Q: The target is a DUF4878 domain-containing protein from Cytophagales: MKTLIIKTLISGLLMFSFPSFGQITPKSTAEKFFKEYQSLGVAKSIDNLYASNRWMEFSADAISGLKTQLDGLTLDFVGKFYGYELVKEKKIGENYLFLTCIGRYDRQPIRFDFEFYKPNNSWQIHSFSFDDKFGEDLK

The starting antibody Fv has a heavy chain (HC) and a light chain (LC), each numbered sequentially: VH: EVQLVQSGAEVKKPGASVKVSCKASGYDKTKHIYHWVRQAPGQGLEWIGGILEVLDVTIYRRKFQGRVTMTADTSTSTVYMELSSLRSEDTAVYYCARAKGSRFQYWGQGTLVTVSS VL: DVQVTQSPSSLSASVGDRVTITCRSSQSHEDEDESKYLSWYLHKPGKAPQLLIYEVSNRASGVPDRFSGSGSGTDFTLTISSLQPEDFATYYCMQASEEIRTFGQGTKVEIK

This is the structural model for those sequences.
């Protein structure tokens, strides 16, 4: 028998002080976007995505159109959303970053592209788009 | 305010096809959801199907599956519904509607399609 | 397919009357979020349909206060608190569910 077992040492004993200030990254922003997309809906998730870029107030019509188009991904047309997967990351220098994610829906995958820009010390969203075109990623 | 302008009335014989157009006013290039709804004489409203313009994905009521095709031309803000193998019971006023979410917010003026021998 | 039944199929009323139209879906919705996609439309002969109420109880822009909607699950109600001469029309509910939009058969409201 046996037994034994009991325990072993607990590796989770060391706790560090939190939070990590200034750790808003493009990847964490994309992750936050998809969580809010599921929990808060399209309009708030898009508004929160663009909140760090005050210059986007001059693009209100484009943002409104984006909300309308993303809001069209309903159960009727594409089914339920199950989450996302980061599939591609490309930097241009240290201050510009492309992220491509797959959104998993019942009917089909949807490609989500984020472009981030760091003009000084913090990342801001520059561009967000989605489609179902994966040809480039198959290369 | 968006206006949806539909093509003019059509008279068709049984077995033919009809293609109805629906053009949205303005220069808003946003892709939308459009639905088609008909009303036969003395009858209520009947949903035919819809198209999600951004992905060119369609859903059709089962009774029309195989006879209806919905398409969009985003460059002209125009959507189309084509109904084939027409029968006399397809005589109706056909409406396009532009949806916001699940609601049919904007409607075209209607297109009368008459199917008679 | 989802069946949607309106009651009554027609009614006559005088200006100022309170009018109530009910709409019943044939399917129970296990998800409350899906049941909230019930809308109401007004349709007059020779005119395009007009959205009145969406998501059960929200009035569309420009729709007077006398129109209100309520309900949940399978049972929904449109109320006109004080009928006006311009309210003569046929009223339709529409249930939006997965891959289907279903109109009720309509309720014709005639003004005396």
């Amino acid at each position: 028998m046996k037994t034994l077992i009991i325990k072993t040492l607990i590796s989770g004993l060391l706790m560090f002080s939190f939070p990590s200030f200034g750790q808003i990254t493009p990847k964490s922003t994309a992750e936050k976007f998809f969580k809010e997309y599921q929990s808060l809906g399209v309009a708030k998730s898009i508004d929160n995505l663009y909140a760090s870029n005050r210059w986007m107030e001059f693009s209100a019509d484009a943002i409104s159109g984006l909300k309308t188009q993303l809001d069209g991904l309903t159960l009727d047309f594409v089914g339920k959303f199950y989450g996302y997967e980061l599939v591609k990351e490309k930097k241009i220098g240290e201050n510009y970053l492309f992220l491509t994610c797959i959104g998993r829906y019942d009917r089909q995958p949807i490609r989500f592209d984020f472009e981030f820009y760091k003009p000084n010390n913090s990342w801001q969203i520059h561009s967000f788009s989605f489609d179902d075109k994966f040809g480039e990623d198959l290369k | 305010e968006v206006q949806l302008v539909q093509s003019g009335a059509e008279v068709k014989k049984p077995g033919a096809s009809v293609k109805v157009s629906c053009k949205a006013s303005g220069y808003d290039k946003t892709k939308h959801i459009y639905h088609w709804v008909r009303q036969a004489p003395g009858q209520g409203l009947e949903w035919i199907g819809g198209i999600l313009e951004v992905l060119d994905v369609t859903i059709y009521r089962r009774k029309f599956q195989g006879r209806v095709t919905m398409t969009a031309d985003t460059s002209t803000s125009t959507v189309y519904m084509e109904l084939s193998s027409l029968r006399s019971e397809d005589t109706a006023v056909y409406y396009c509607a532009r949806a916001k979410g699940s609601r049919f917010q904007y409607w075209g003026q209607g297109t009368l399609v008459t199917v008679s021998s | 397919d989802v069946q949607v039944t309106q009651s009554p199929s027609s009614l006559s009323a005088s200006v100022g009357d309170r009018v109530t139209i009910t709409c019943r879906s044939s399917q129970s919705h296990e998800d409350e979020d899906e049941s909230k996609y019930l809308s109401w439309y007004l349709h007059k002969p020779g005119k395009a349909p007009q959205l009145l109420i969406y998501e059960v109880s929200n009035r569309a822009s420009g729709v007077p206060d006398r129109f209100s909607g309520s309900g949940s699950g399978t049972d929904f109600t449109l109320t006109i608190s004080s009928l006006q001469p311009e309210d003569f029309a046929t009223y339709y509910c529409m249930q939006a569910s997965e891959e289907i939009r279903t109109f009720g058969q309509g309720t014709k409201v005639e003004i005396k």

A: All structures and binding effects here are computed, with nothing measured in an assay.

Q: What does HC V54E/LC E99T do?

A: It is predicted to weaken binding greatly. In the starting design, our reference, HC V54 in CDR-H2 rests against target Q69 and F130, while LC E99 in CDR-L3 only grazes target D76. The variant has no reliable pose. A charge beside an aromatic ring may be costly, but the two mutations cannot be judged separately.

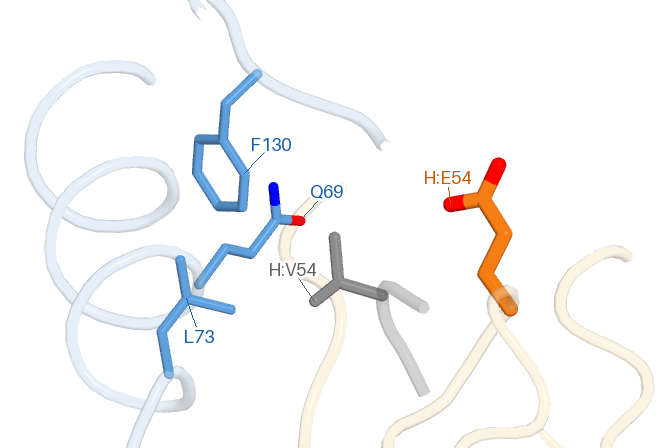
HC V54E is overlaid on the reference pose near target Q69, L73 and F130, with the old side chain gray, the new one orange and target residues blue. Here and below, any dashes link polar atoms that lie close in one sampled model; some don't hold up in repeat predictions, and the text doesn't count them.

Q: How about HC T30V/LC R101Y?

A: The predicted effect is strongly negative. HC T30 in CDR-H1 lies against helical target residues G65, T68 and Q69, and LC R101 in CDR-L3 forms a salt bridge with target D76. The new contacts are uncertain, but valine lacks threonine's hydroxyl and tyrosine cannot supply arginine's charge.

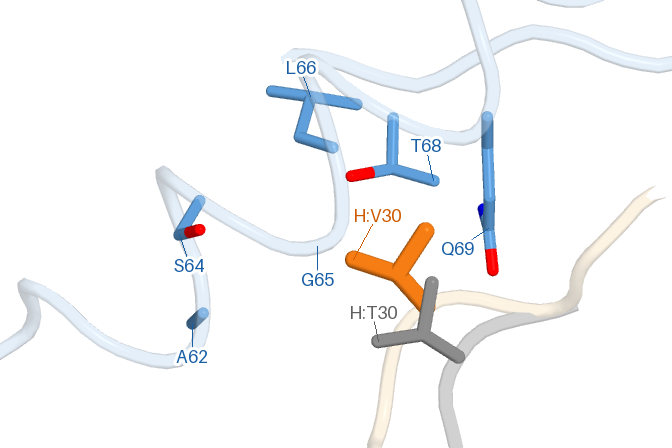
HC T30V is placed on the reference pose beside target G65, T68 and Q69.

Q: And HC H32D/I51P?

A: This design underperforms badly in silico and cannot be placed with confidence. HC H32 in CDR-H1 just brushes target T68, as HC I51 in CDR-H2 does target F77. Such light contacts explain little, though proline might distort the backbone leading into CDR-H2.

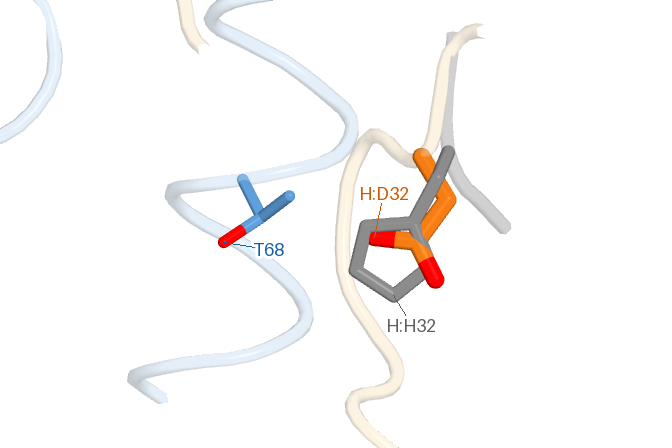
HC H32D is superimposed on the reference pose next to target T68.

Q: What happens with HC T30H/K31Q, both in CDR-H1?

A: The pair is predicted to impair binding severely. In the reference, HC K31 leans on target Q69 and makes a backbone hydrogen bond to it. No dependable pose emerges for the variant. Histidine may fit poorly where HC T30 meets the target helix, displacing its neighbor too.

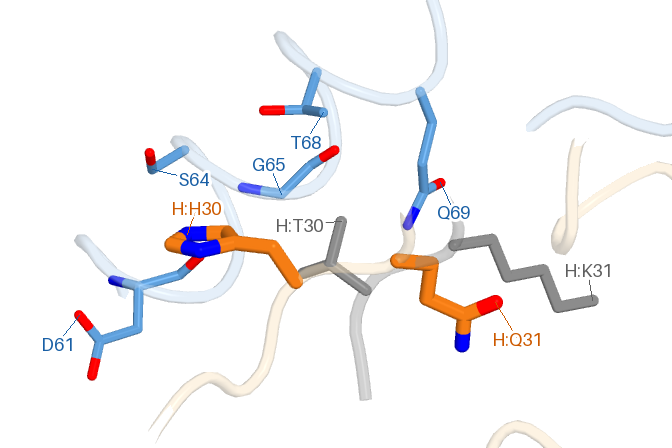
HC T30H/K31Q appears with target G65, T68 and Q69.

Q: How does HC K31S/LC R101Y compare?

A: It underperforms the reference by a wide margin in silico, with no trustworthy pose. Serine offers target Q69 less packing surface than lysine, and tyrosine again removes the charge that pairs with target D76. Either loss could matter.

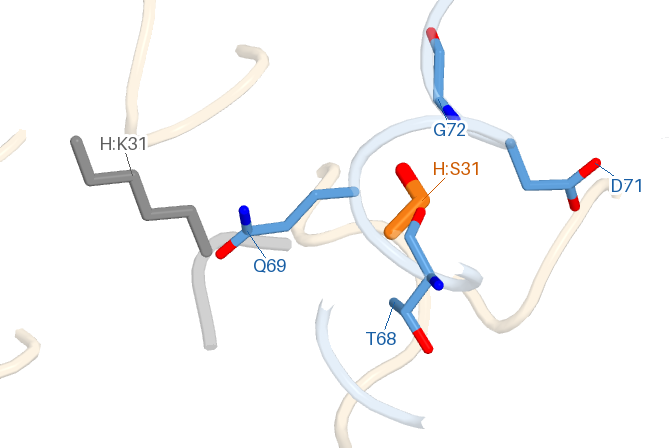
HC K31S is laid onto the reference pose near target T68, Q69, D71 and G72.

Q: What about HC L55R/LC R101S?

A: These mutations are predicted to diminish binding sharply. HC L55 in CDR-H2 nestles among target L73, I110, D131 and D132. Arginine may suit the hydrophobic part of that patch poorly despite the nearby aspartates, and LC S101 cannot form a salt bridge with target D76. The variant's placement is unresolved.

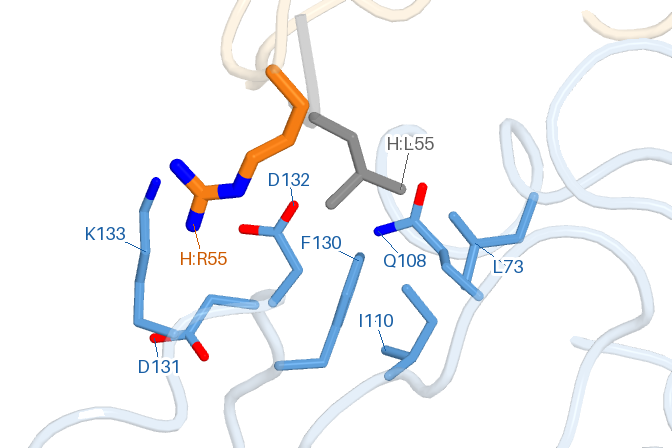
HC L55R is overlaid on the reference pose among target L73, I110, D131 and D132.

Q: What comes of HC L52M/LC E98K?

A: The predicted effect is very negative, and the pose is uncertain. HC L52 in CDR-H2 sits against target G72 and F77, where flexible methionine may fit less snugly than branched leucine. LC E98 in CDR-L3 only skims target L75 and D76, so its contacts say little about the charge reversal.

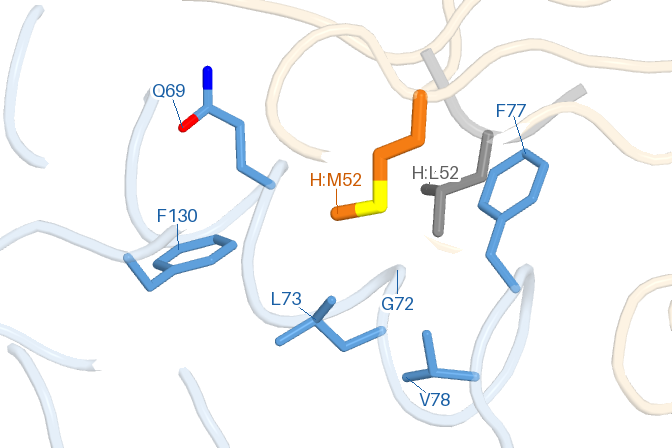
HC L52M is shown with target G72, L73 and F77.

Q: And HC K31R/L55K?

A: This combination is predicted to weaken binding greatly, leaving no credible pose. Arginine keeps the charge near target Q69 but adds bulk, while lysine brings a charge to where leucine meets target L73 and I110. As with HC L55R, lost hydrophobic packing is a plausible cause.

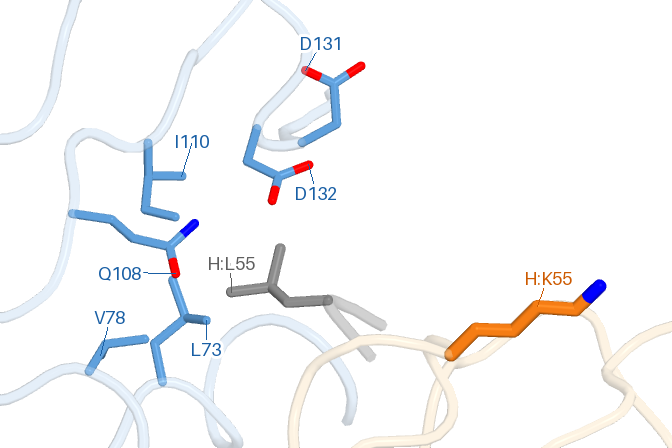
HC L55K is set on the reference pose near target L73, I110, D131 and D132.

Q: How does HC I33L/LC E99Y fare?

A: It underperforms in silico, so the starting design is still the reference. HC I33 in CDR-H1 presses on target F77, and leucine's different branching may alter that fit. Tyrosine adds a ring where LC E99 hardly reaches target D76. Without a reliable pose, the cause stays open.

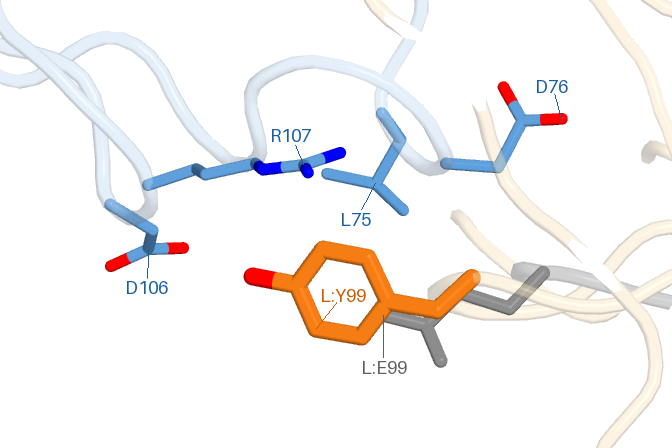
LC E99Y is drawn with target L75, D76, D106 and R107.

Q: What does LC I100G do alone?

A: It is predicted to boost binding greatly, and this design becomes the reference. LC I100 in CDR-L3 has no consistent target contact, and glycine merely grazes target D76. The gains lie elsewhere: HC H32 settles against target T68, HC H35 against target F77 and LC E34 against target L75, although HC V57 loses its packing with target R107. Removing the side chain may give the loops room or flexibility to seat better.

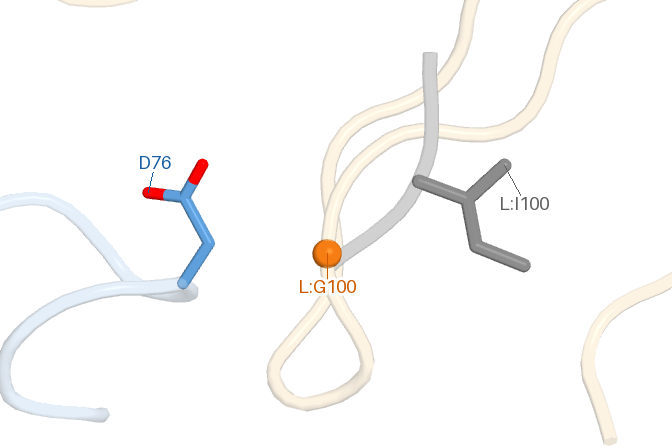
LC I100G is shown beside target D76.

Q: From there, what about HC T30S/LC S97V?

A: The predicted effect is negative. HC S30 keeps only a faint contact with target G65, where threonine packs against target G65, T68 and Q69. The backbone hydrogen bond from HC K31 to target Q69 goes, as does LC E98's packing with target G79. LC V97 in CDR-L3 brushes target L75 and D76 just as serine does, so threonine's missing methyl group is a reasonable suspect, though not an isolated one.

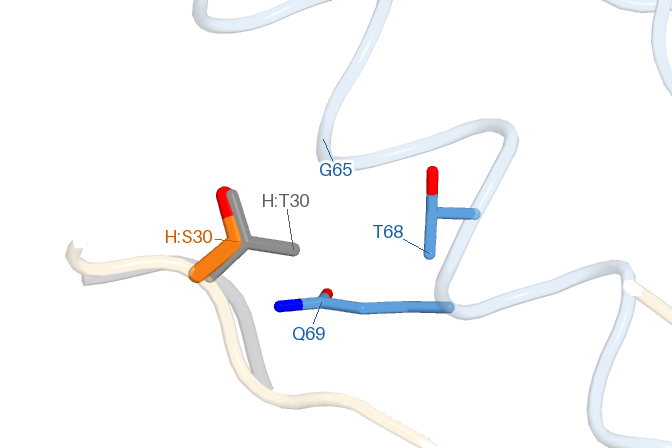
HC T30S appears alongside target G65, T68 and Q69.

Q: What is the result of HC I59E/LC E34D?

A: It is predicted to impair binding heavily, with no dependable pose. HC I59 in CDR-H2 lies against target D76 and F77, so glutamate could both repel the aspartate and sacrifice nonpolar contact with the ring. In CDR-L1, the shorter LC D34 may not reach target L75 as glutamate does.

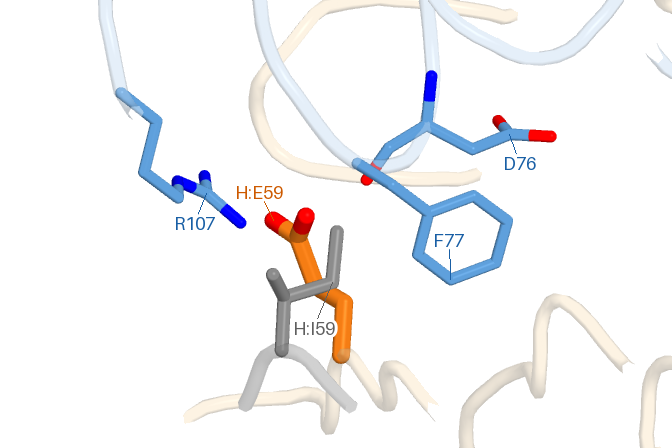
HC I59E is shown with target D76, F77 and R107.

Q: And HC K31S/G50Y?

A: In silico, this design falls far short, underperforming the reference and finding no convincing pose. HC G50 in CDR-H2 is just within reach of target F77, and tyrosine may crowd that space. Serine also removes the long side chain at the HC position facing target Q69.

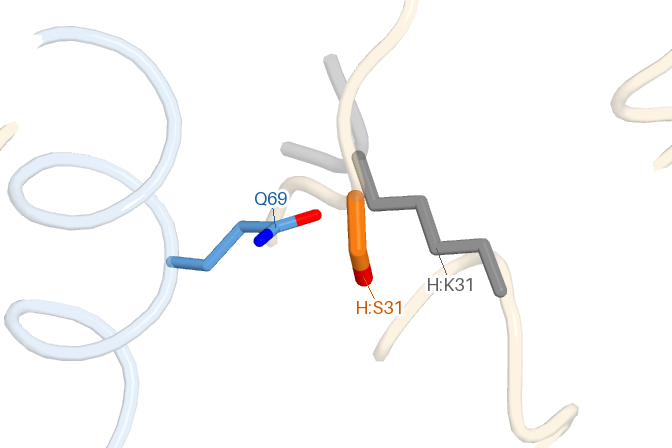
HC K31S is superimposed on the reference pose beside target Q69.

Q: How about HC T30Q/G50I?

A: The pair is predicted to diminish binding substantially, and its contacts are uncertain. Glutamine may be too long for threonine's spot against target G65, T68 and Q69. Isoleucine, like tyrosine, adds bulk near target F77 where glycine has none.

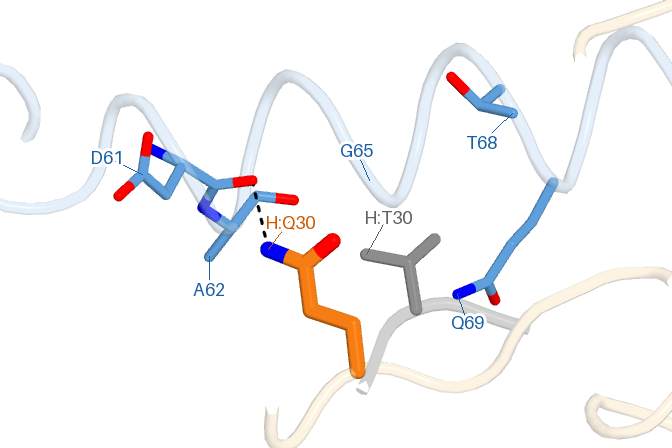
HC T30Q is drawn near target G65, T68 and Q69.

Q: What happens with LC E34W/Y37I, both in CDR-L1?

A: This design outperforms the reference in silico and replaces it, carrying LC I100G along. LC W34 covers target L75 and D76, whereas glutamate packs only against the leucine. LC I37 retains little of tyrosine's contact with target L75, and packing is lost between HC H32 and target T68 and between LC E98 and target G79. A broad, neutral ring replacing an acid near target D76 may outweigh those losses, but neither mutation can be credited alone.

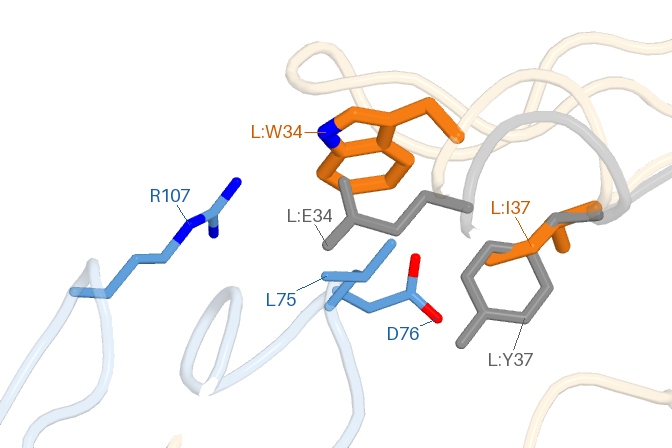
LC E34W/Y37I is shown near target L75, D76 and R107, with the previous binder laid onto the new pose.

Q: What does HC I33Q/V57K do on that background?

A: It is predicted to strengthen binding, and both mutations join the reference. HC I33 packs against target G72 and F77; glutamine keeps the ring contact and hydrogen bonds to target T74 and the backbone of target G72. HC V57 in CDR-H2 only skims target F77, Q108 and D132, whereas lysine lies along target F77 and hydrogen bonds to target Q108. Both longer side chains seem to combine packing with a polar tip that finds a partner, though their shares are unknown.

Elsewhere, HC G101 in CDR-H3 gains a backbone hydrogen bond to target D71, and LC E98 settles on target L75 and G79. LC D33 loses a salt bridge with target K80, and LC W34 its packing with target L75.

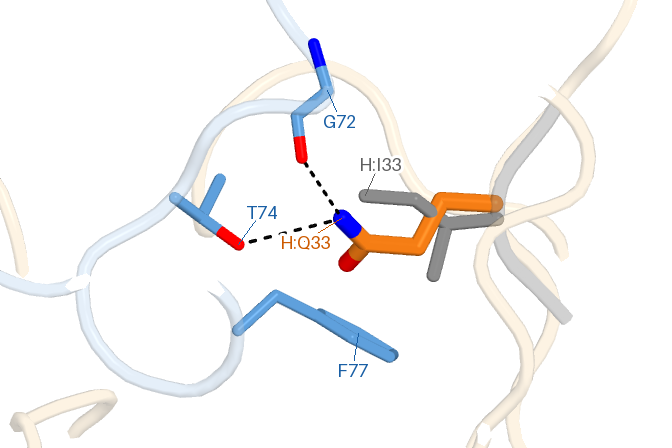
HC I33Q appears with target G72, T74 and F77.

Q: And HC L52M/I59W, both in CDR-H2?

A: The predicted effect is strongly negative, so the reference stands. HC M52 keeps target F77 but trades target G72 for L73, and HC W59 adds target R107 to isoleucine's contacts with target D76 and F77. LC D33 regains its salt bridge and packs against target K80, and LC W34 returns to target L75. However, LC E98 loses its packing with target L75 and G79 and its hydrogen bond to the target K80 backbone. The altered shapes around target F77 may shift how the light chain sits.

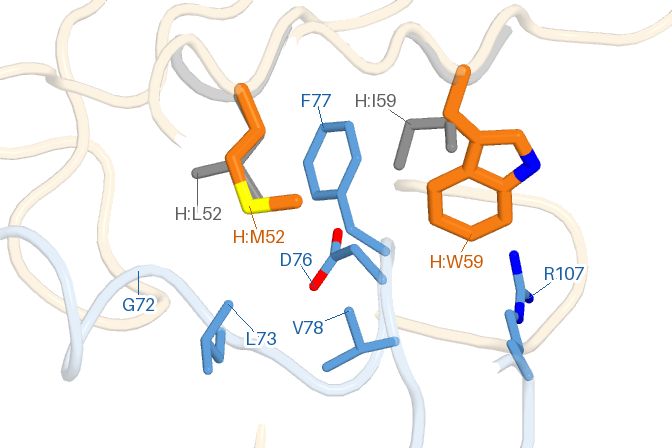
HC L52M/I59W is shown among target G72, L73, D76, F77 and R107.

Q: Which design is best overall?

A: The one carrying HC I33Q/V57K and LC E34W/Y37I/I100G, a set predicted to improve binding greatly over the start: VH: EVQLVQSGAEVKKPGASVKVSCKASGYDKTKHQYHWVRQAPGQGLEWIGGILEVLDKTIYRRKFQGRVTMTADTSTSTVYMELSSLRSEDTAVYYCARAKGSRFQYWGQGTLVTVSS VL: DVQVTQSPSSLSASVGDRVTITCRSSQSHEDEDWSKILSWYLHKPGKAPQLLIYEVSNRASGVPDRFSGSGSGTDFTLTISSLQPEDFATYYCMQASEEGRTFGQGTKVEIK

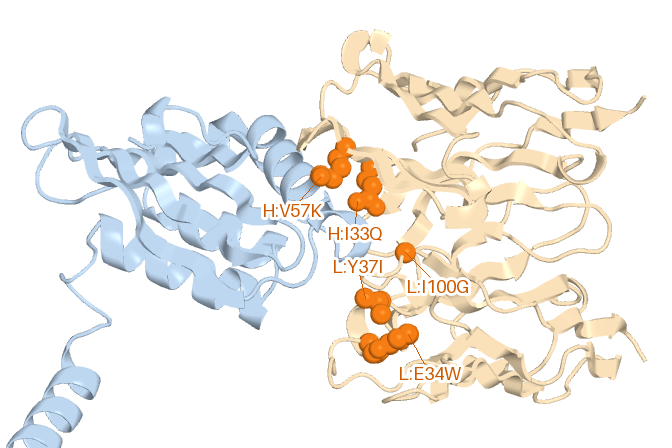
The whole final complex shows the target in pale blue and the binder in pale orange, with side chains that differ from the start as orange spheres.

Q: What does this target want from a binder?

A: The predictions favor close packing around target F77 with hydrogen bonds at its edges. In the confidently modelled final interface, HC L52 and I59 supply branched hydrophobic side chains, while HC Q33 and K57 touch the ring and reach polar partners. Nonpolar HC V54 and L55 suit the patch around target F130, L73 and I110. Against target G65, T68 and Q69, compact HC T30 is favored, alongside HC K31 and H32.

On the light chain, the predictions favor a positive LC R101 opposite target D76, and glycine at LC 100, the only mutation whose benefit is isolated. LC W34 and I37 are favored as a pair. LC E98 hydrogen bonds to the target K80 backbone, although it sits near the like charge of target D106.

The predictions argue against bulk at HC 50, proline at HC 51, methionine at HC 52, charges at HC 54 or 55, glutamate or tryptophan at HC 59, and replacing HC T30, HC K31 or LC R101. Each of these cautions comes from paired mutations, so the blame on any single position remains an inference.